# A helical minibinder for a Bacillales methyltransferase

The target is methylated-DNA--protein-cysteine methyltransferase from Bacillales, an enzyme that repairs alkylated guanine in DNA.

Target sequence: MEKKMIYYSQLNHPYMKLIIAASDRGLVFVGTDHATLQEMMGECHKQFPQCEIYEDGQFKDPYISQFIEYLDGRRKEFTLPFDIQGTPFQREVWKVLCDIPYGKTMTYSEVAERIKKPKAVRAVGGAVGKNPLSIIIPCHRVIGKDGSLTGYSGGLDVKKKLLELEGIPY

Starting binder, 64 residues: SAEETREKIAKARRAMHRTVRILKRQGIPPALTKRVENKYKRAIGKLRKQWGRELDEDARRRRQ

Backbone model:
């Protein structure tokens, strides 16, 4: 039985640095300015304990290219597949996040309502914070009820940059 | 199809890694092993561009 292969590359875009990893089935990890290779490798091994991780300098298409277009402001929707693990609850939350359009926001309470669990707002926040695919699962588009930016696992500075890129006032 | 192209990419990547391991075990000079690896990478690169176009085309079709 062959081991799972994961390929990664680093994008040093003027707007933001990214670490992007994918298997043959899709994206496994997307980290922003503060992400590290150690963090990426840790997440890959957590999801796929016996995976082999390769740096791939030719990892441009289609993964890096779409993120460049997004950071340039030329792409508003991604077409890349995912290959991530999650509890059923996390997957429900992340699916709702993917429905939040570019340039729009949703509150944590609204996400809870959309998954038909309106009393689970705190748990929704936890699931939002455990998103392994920054940007493409748009957890930066989830805000507090009063409009506050509350938390963001990639750092509030990164959340602000992403909201500014998308033209979202805060 | 985008799924067929994805499978071709996965298969080519596995073949590349297997072949490179064999050449290294046989003591093939690094320069020659690199040439073999680069040939695979060029073929994979073409397939990845094709796959990207197919993914975007499929998404565009769903929006219509």
């Amino acid at each position: 039985m062959e081991k799972k292969m994961i390929y990664y590359s680093q994008l040093n875009h003027p707007y933001m640095k990214l670490i992007i990893a994918a298997s043959d089935r899709g994206l496994v990890f997307v980290g922003t300015d503060h992400a590290t290779l150690q963090e990426m490798m840790g997440e890959c091994h957590k999801q796929f304990p016996q995976c082999e991780i390769y740096e791939d300098g030719q990892f441009k298409d289609p993964y890096i290219s779409q993120f460049i277009e997004y950071l340039d402001g030329r792409r508003k929707e991604f077409t890349l597949p995912f290959d991530i693990q999650g509890t059923p609850f996390q997957r429900e939350v992340w699916k709702v996040l993917c429905d939040i359009p570019y340039g729009k926001t949703m509150t944590y309470s609204e996400v809870a309502e959309r998954i038909k669990k309106p009393k689970a707002v705190r748990a929704v926040g936890g699931a939002v914070g455990k998103n392994p695919l920054s940007i493409i699962i748009p957890c930066h588009r989830v805000i507090g009820k009063d409009g506050s930016l509350t938390g963001y696992s990639g750092g509030l500075d990164v959340k602000k940059k992403l909201l500014e890129l998308e033209g979202i006032p805060y | 199809s985008a799924e067929e192209t994805r499978e071709k990419i996965a298969k080519a990547r596995r073949a590349m890694h297997r072949t490179v391991r064999i050449l290294k075990r046989q003591g093939i000079p690094p320069a020659l092993t690199k040439r073999v690896e680069n040939k695979y990478k060029r073929a994979i690169g073409k397939l990845r561009k094709q796959w990207g176009r197919e993914l975007d085309e499929d998404a565009r079709r769903r929006r219509q």

The target's site combines a strand surface (M5, Y7, Y54), a helical patch (P62, Y63, Q66) beside P81, and loops rich in acidic residues (E2, D24, D61, E77). The binder's first helix faces the strands and D24, while its second runs past P62 toward R75 and T79.

All structures and binding effects here are computed, and none is measured. Edits always refer to the binder, and each round is compared with the best design so far, initially the starting binder.

## The first helix and the D24 loop

Round 1. If you make A10H and L55W, predicted binding drops sharply. Binder A10 rests against target D24, while L55, on the second helix, only grazes target P62, T79 and P81. The variant cannot be placed reliably on the target. Large rings may crowd either position.

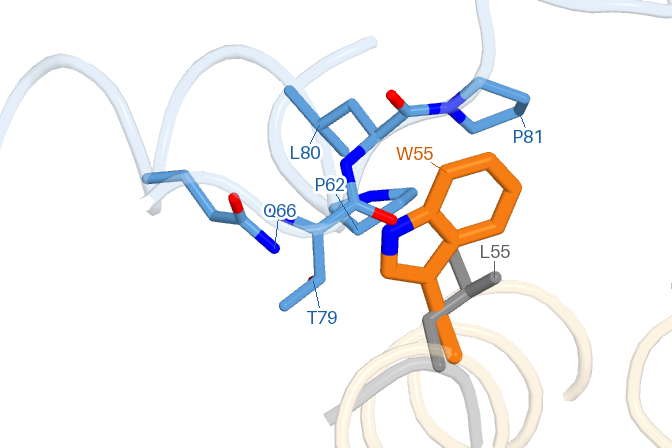
L55W overlaid on the earlier pose near target P62, T79 and P81, with the old side chain gray, the new one orange and target residues blue. These views use one predicted model apiece and draw its polar contacts as dashes; the text counts only contacts that most of the models share.

Round 2. Carrying R6Y and R14N, the modelled complex appears far less stable than the starting one. Binder R6 hydrogen-bonds to the backbone of target D24, and binder R14 forms a salt bridge with target E2. No dependable binding mode emerges, plausibly because the first helix loses positive charge facing acidic loops.

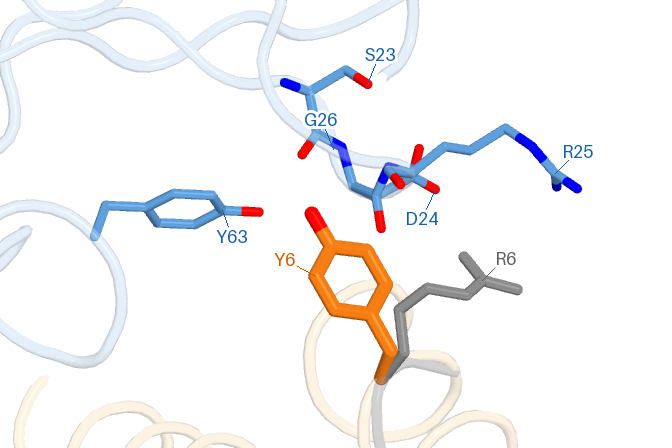
R6Y overlaid on the earlier pose near target D24 and R25.

Round 3. Relative to the starting design, R6S, R13P and K49E seem to strongly disfavor predicted complex formation. The original residues meet target D24, Y7 and D61, respectively, and the new contacts are uncertain. Proline may disrupt the first helix, and glutamate on the second may repel target D61.

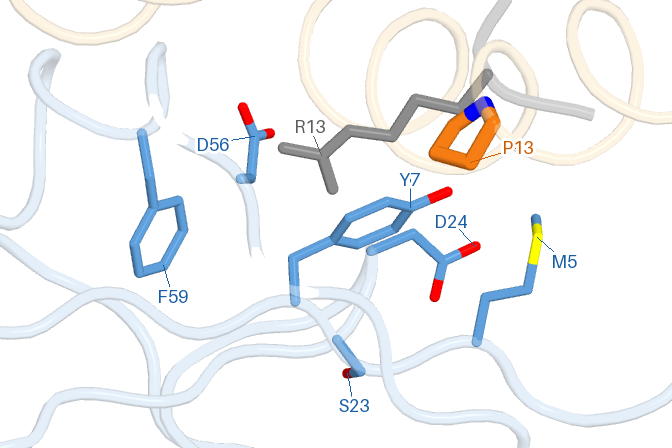
R13P overlaid on the earlier pose near target M5, Y7 and D24.

## The second helix, from target Q58 to T79

Round 4. If we introduce R6N, R48K and L55V, we expect much looser binding. Binder R48 forms a salt bridge with target D56 and hydrogen-bonds to the backbone of target Q58 and D61. Lysine keeps the charge but offers a less extensive hydrogen-bonding group. With no reliable placement, its effect cannot be separated from those of the shorter side chains at 6 and 55.

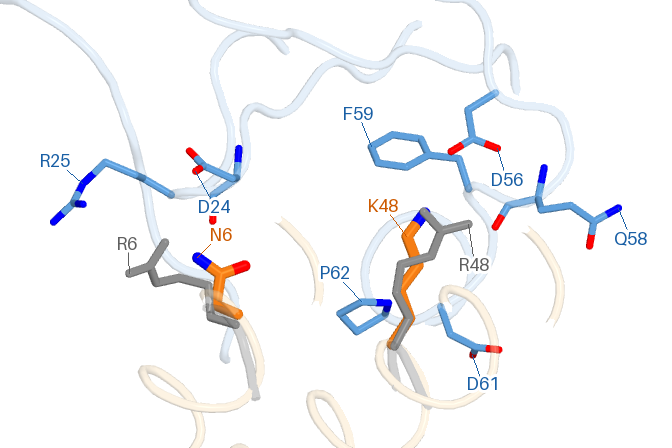
R48K and R6N overlaid on the earlier pose near target D24, D56, Q58 and D61.

Round 5. Summed up in a word, the prediction for K46R and D56E is better. Binder position 46 has no persistent target contact before or after. Binder E56 keeps the aspartate's hydrogen bonds to target Q66 and T79 and its salt bridge with target R75. The longer side chain may reach these partners more comfortably, though the unchanged contacts do not explain the gain. Both edits carry forward.

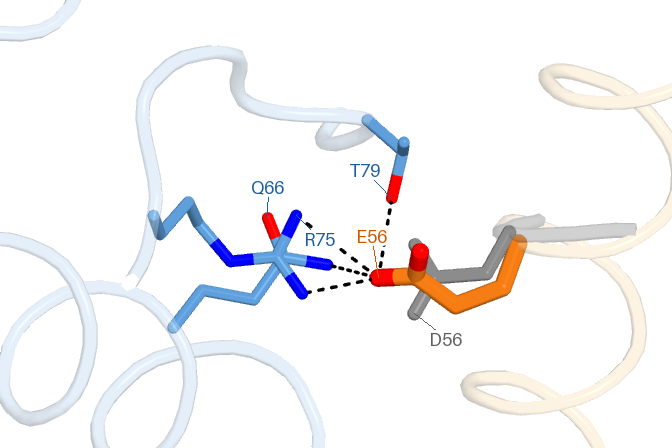
Binder edit D56E with target Q66, R75 and T79.

Round 6. The K41Y and R48K variant is assessed next, and its predicted binding is weaker than that of the best design so far. Binder Y41 touches target Q58 as the lysine does. Binder K48 forms salt bridges with target D56 and D61 but gives up the hydrogen bond to the Q58 backbone, and neighboring binder K49 loses its contact with D61. The added charge pairing may not make up for these losses.

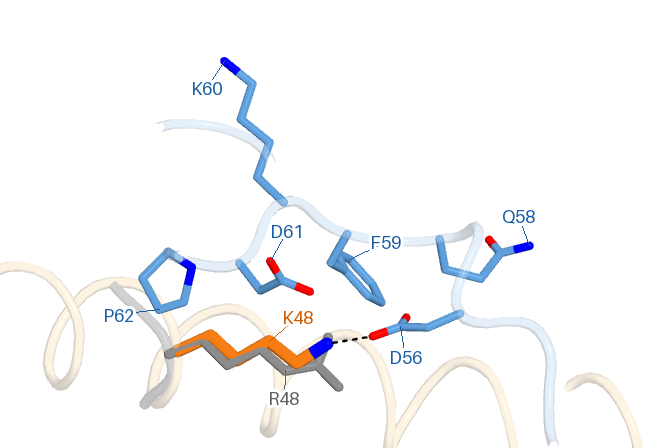
R48K with target D56, Q58, D61 and P62.

Round 7. Make R6A, R42V and L55F, and computed binding falls steeply. In the best design so far, binder R6 has both a backbone hydrogen bond and a salt bridge to target D24, which an alanine side chain cannot supply. Binder R42 and L55 only brush the target. The variant's placement is unresolved, so losing R6 is just one plausible cause.

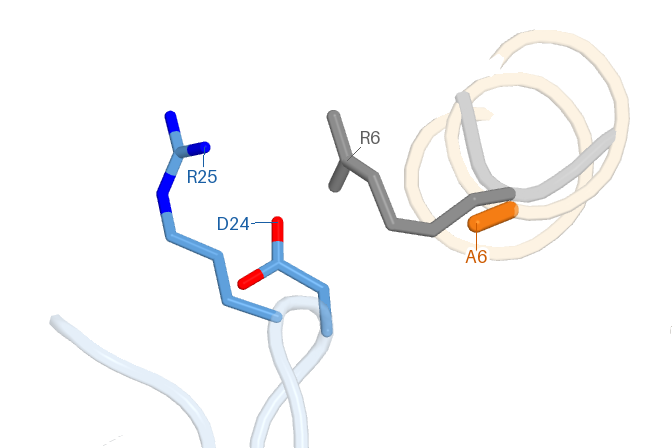
R6A overlaid on the earlier pose near target D24 and R25.

Round 8. With R13K, K41M and L55I, the modelled complex appears much less stable. Binder K13 still lies against target Y7, and I55 now meets target P62 and L80, but M41 leaves target Q58 and only skims target D56. Elsewhere, binder R6 loses its salt bridge to target D24, and binder R48 its hydrogen bond to target Q58. These losses suggest that the edits shift how both helices sit.

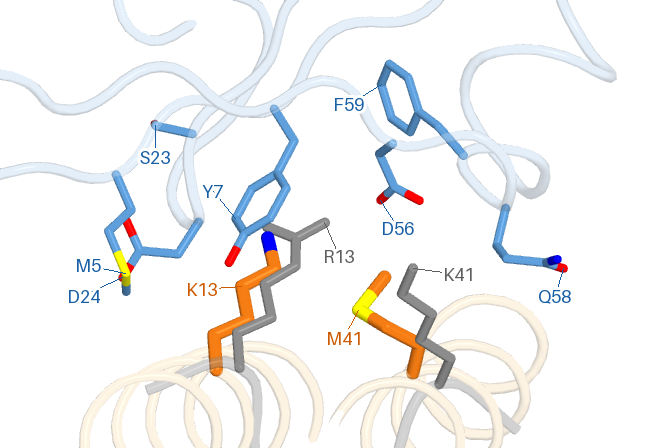
R13K and K41M with target Y7, D56 and Q58.

## Around target E2, D61 and P62

Round 9. Against the best design so far, R21D and G52N are predicted to strongly disfavor complex formation. Binder R21 lightly contacts target E52, and binder G52 sits just within reach of target P62. The variant has no trustworthy placement. Aspartate may repel the target's glutamate, while asparagine may fill space that glycine leaves for the proline.

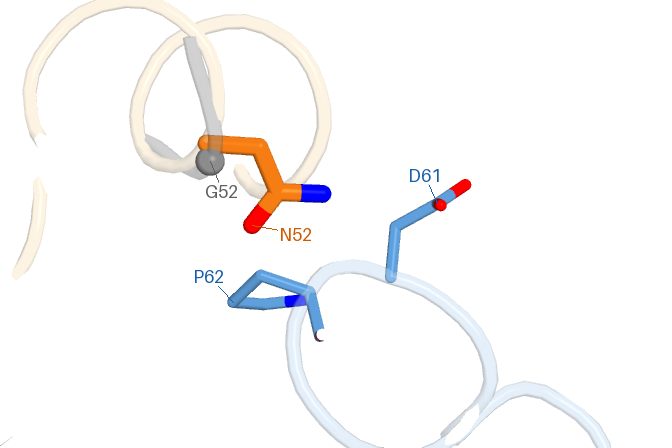
G52N overlaid on the earlier pose near target D61 and P62.

Round 10. Introducing R14W and R21Y gives far looser predicted binding. Binder R14 lies against target E2 and M5 and forms salt bridges with E2 and D24. Tryptophan offers hydrophobic surface but no charge to pair with those acids. That may contribute, although the new contacts cannot be established.

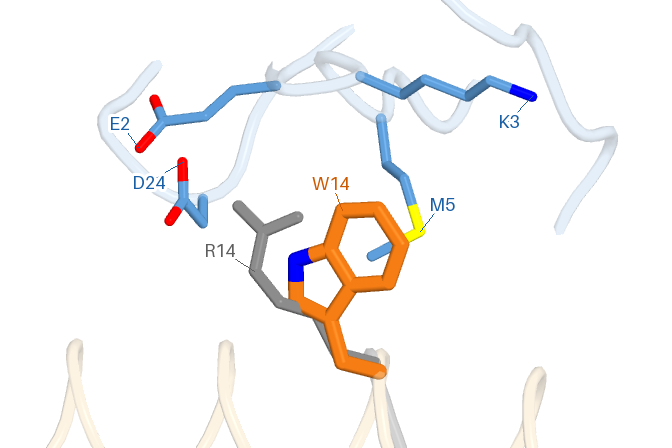
R14W with target E2, M5 and D24.

Round 11. In brief, the prediction for K41E, R48Q and K49E is far worse. The original basic residues line the target's D56, Q58, F59 and D61, and the variant finds no convincing fit. Making this face of the second helix more negative probably sets it against the target's own acids.

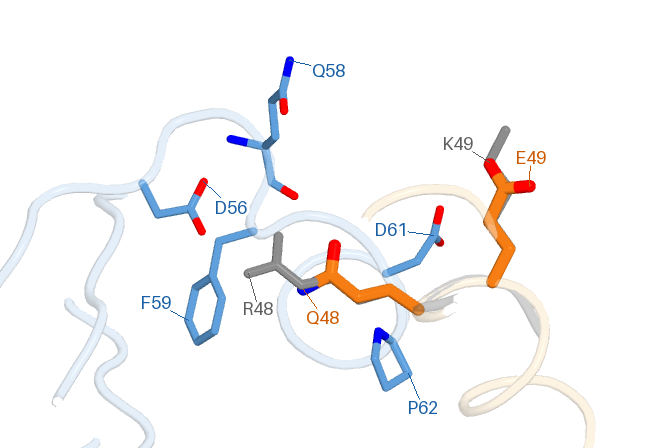
R48Q and K49E overlaid on the earlier pose near target D56, Q58 and D61.

Round 12. For the R14V, K41G and G52I variant, computed binding is much weaker. No clear arrangement emerges, and each edit has a possible cost. Valine cannot form salt bridges with target E2 and D24, glycine removes the side chain touching target Q58 and may loosen the helix, and isoleucine may crowd target P62.

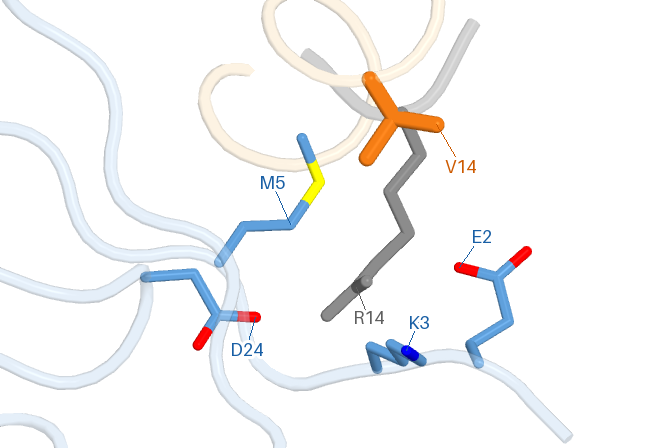
R14V with target E2, M5 and D24.

## The strand surface and the R75 loop

Round 13. If you make R13I and H17Y, predicted binding goes down. Binder I13 keeps the contact with target Y7, and binder Y17 still rests on target M5 and Y54. The histidine's hydrogen bond to Y7 disappears, however, suggesting that this surface rewards a polar partner as well as packing.

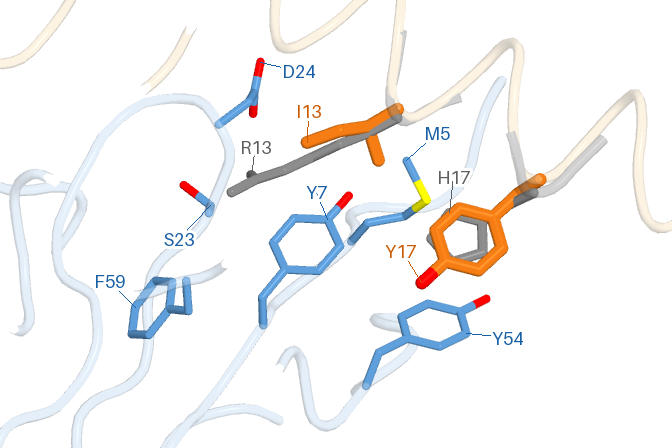
H17Y and R13I with target M5, Y7 and Y54.

Round 14. Carrying R6K and E56D, the computed complex appears far less stable. Both edits preserve charge, yet the binder can no longer be positioned with confidence. Aspartate at binder position 56 engages target R75 in the starting design, so suspicion falls more on R6K. Lysine may not reproduce arginine's hold on both the side chain and backbone of target D24.

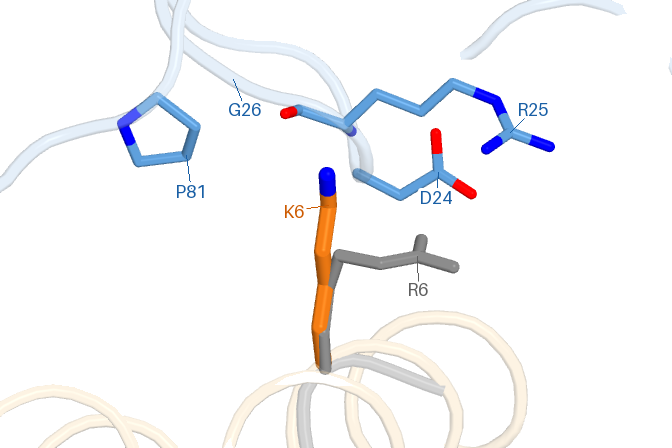
R6K overlaid on the earlier pose near target D24 and R25.

## The P62 and Y63 patch and the interface's margins

Round 15. Relative to the best design so far, R13Y, R48M and E56D seem to disfavor the modelled complex. Binder Y13 stays against target Y7, while M48 exchanges the arginine's polar bonds for packing against target F59, P62 and Y63. Binder D56 keeps target R75 and T79 but loses the hydrogen bond to Q66, and binder R14 no longer nestles against target E2. Any of these changes could contribute.

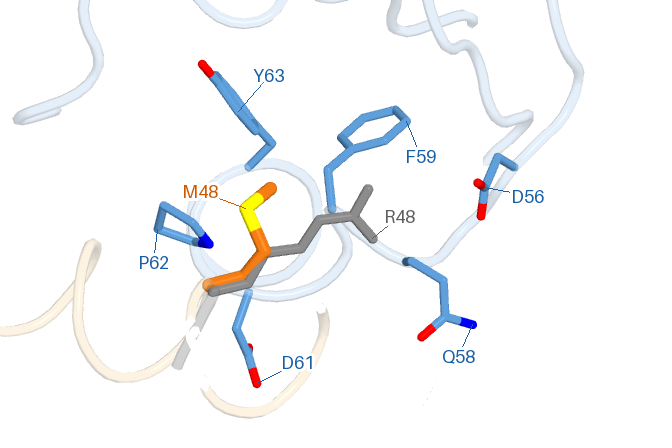
R48M with target F59, P62 and Y63.

Round 16. If we introduce W51R and D58E, we expect much looser binding. Binder W51 covers target P62, Y63 and P81, whereas binder D58 has no lasting contact. The variant's position is uncertain. The likelier cause is that a flexible, charged arginine replaces a broad ring well suited to proline and tyrosine surfaces.

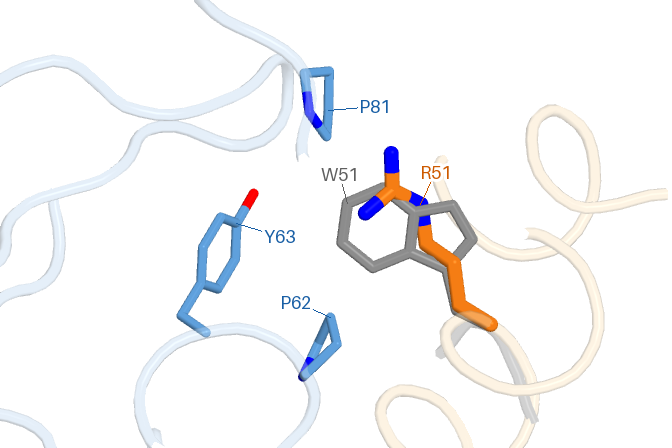
W51R overlaid on the earlier pose near target P62, Y63 and P81.

Round 17. In a word, the prediction for P29S and R48M is better. Binder position 29 lies in the connecting loop and does not engage the target in either form. Binder M48 lies against target D61 and Y63, giving up the salt bridge to target D56 and the hydrogen bond to Q58. Nonpolar packing may repay that loss, though the loop edit could also help. The result suggests that the other edits account for the setback in round 15. P29S and R48M both carry forward.

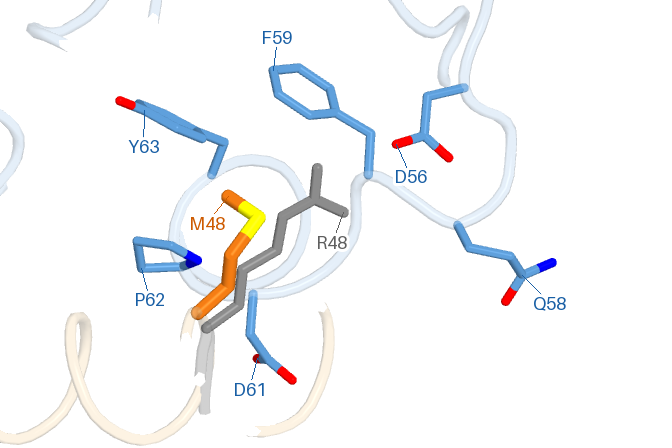
R48M with target D56, D61 and Y63.

Round 18. Here the variant is R14V with W51I, and its predicted binding is far weaker. Binder R14 contacts target E2 and M5, whereas valine scarcely reaches M5. Binder I51 keeps target P62 but loses Y63 and P81. These short, branched side chains seem unable to span the same surfaces.

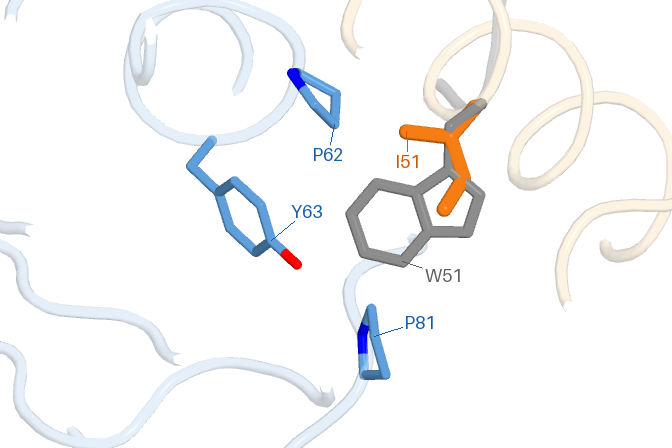
W51I with target P62, Y63 and P81.

Round 19. Make E7K, R35A and R42E, and predicted binding goes up. None of these helical positions holds a steady contact with the target before or after, and binder R21 loses a salt bridge with target E52. The contacts do not explain the gain, which might arise from helix stability or charge distribution. All three edits are kept.

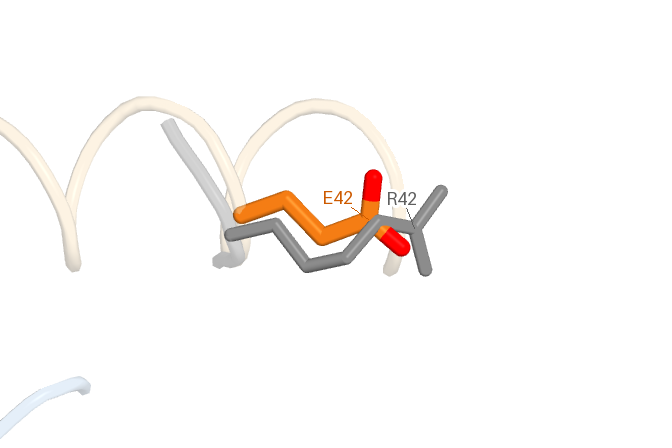
Close-up of R42E, with no target residue near enough to be drawn.

## The whole interface

The best design overall comes from round 19 and carries E7K, P29S, R35A, R42E, K46R, R48M and D56E. It is predicted to bind far better than the starting design, with a confidently modelled interface.

Final sequence: SAEETRKKIAKARRAMHRTVRILKRQGISPALTKAVENKYKEAIGRLMKQWGRELEEDARRRRQ

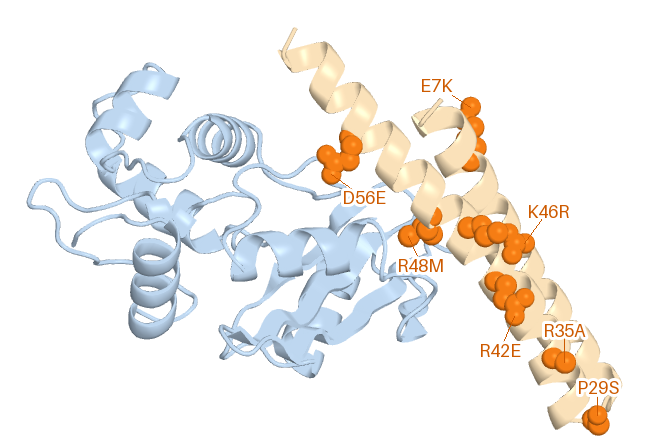
The final complex, with the target pale blue, the binder pale orange and side chains that differ from the start as orange spheres.

Because every round combines edits, preferences at single positions remain inferences. On the binder's first helix, the predictions favor arginines at 6 and 14 to pair with target D24 and E2, a small A10, and R13 and a hydrogen-bonding H17 against target Y7.

On the second helix, they favor the broad ring of W51 over target P62, Y63 and P81, with a flexible, nonpolar M48 alongside. Binder K41 and K49 meet target Q58 and D61. Farther along, binder E56 supplies a long acidic side chain for target Q66 and R75, and the unedited binder A59 and R63 meet target T79 and E77.

The predictions argue against acids facing the target's acidic loops, proline or new glycine within the helices, added bulk at binder A10 or G52, and the tested replacements for L55. They also favor keeping arginine itself at binder position 6, where matching its charge may not be enough.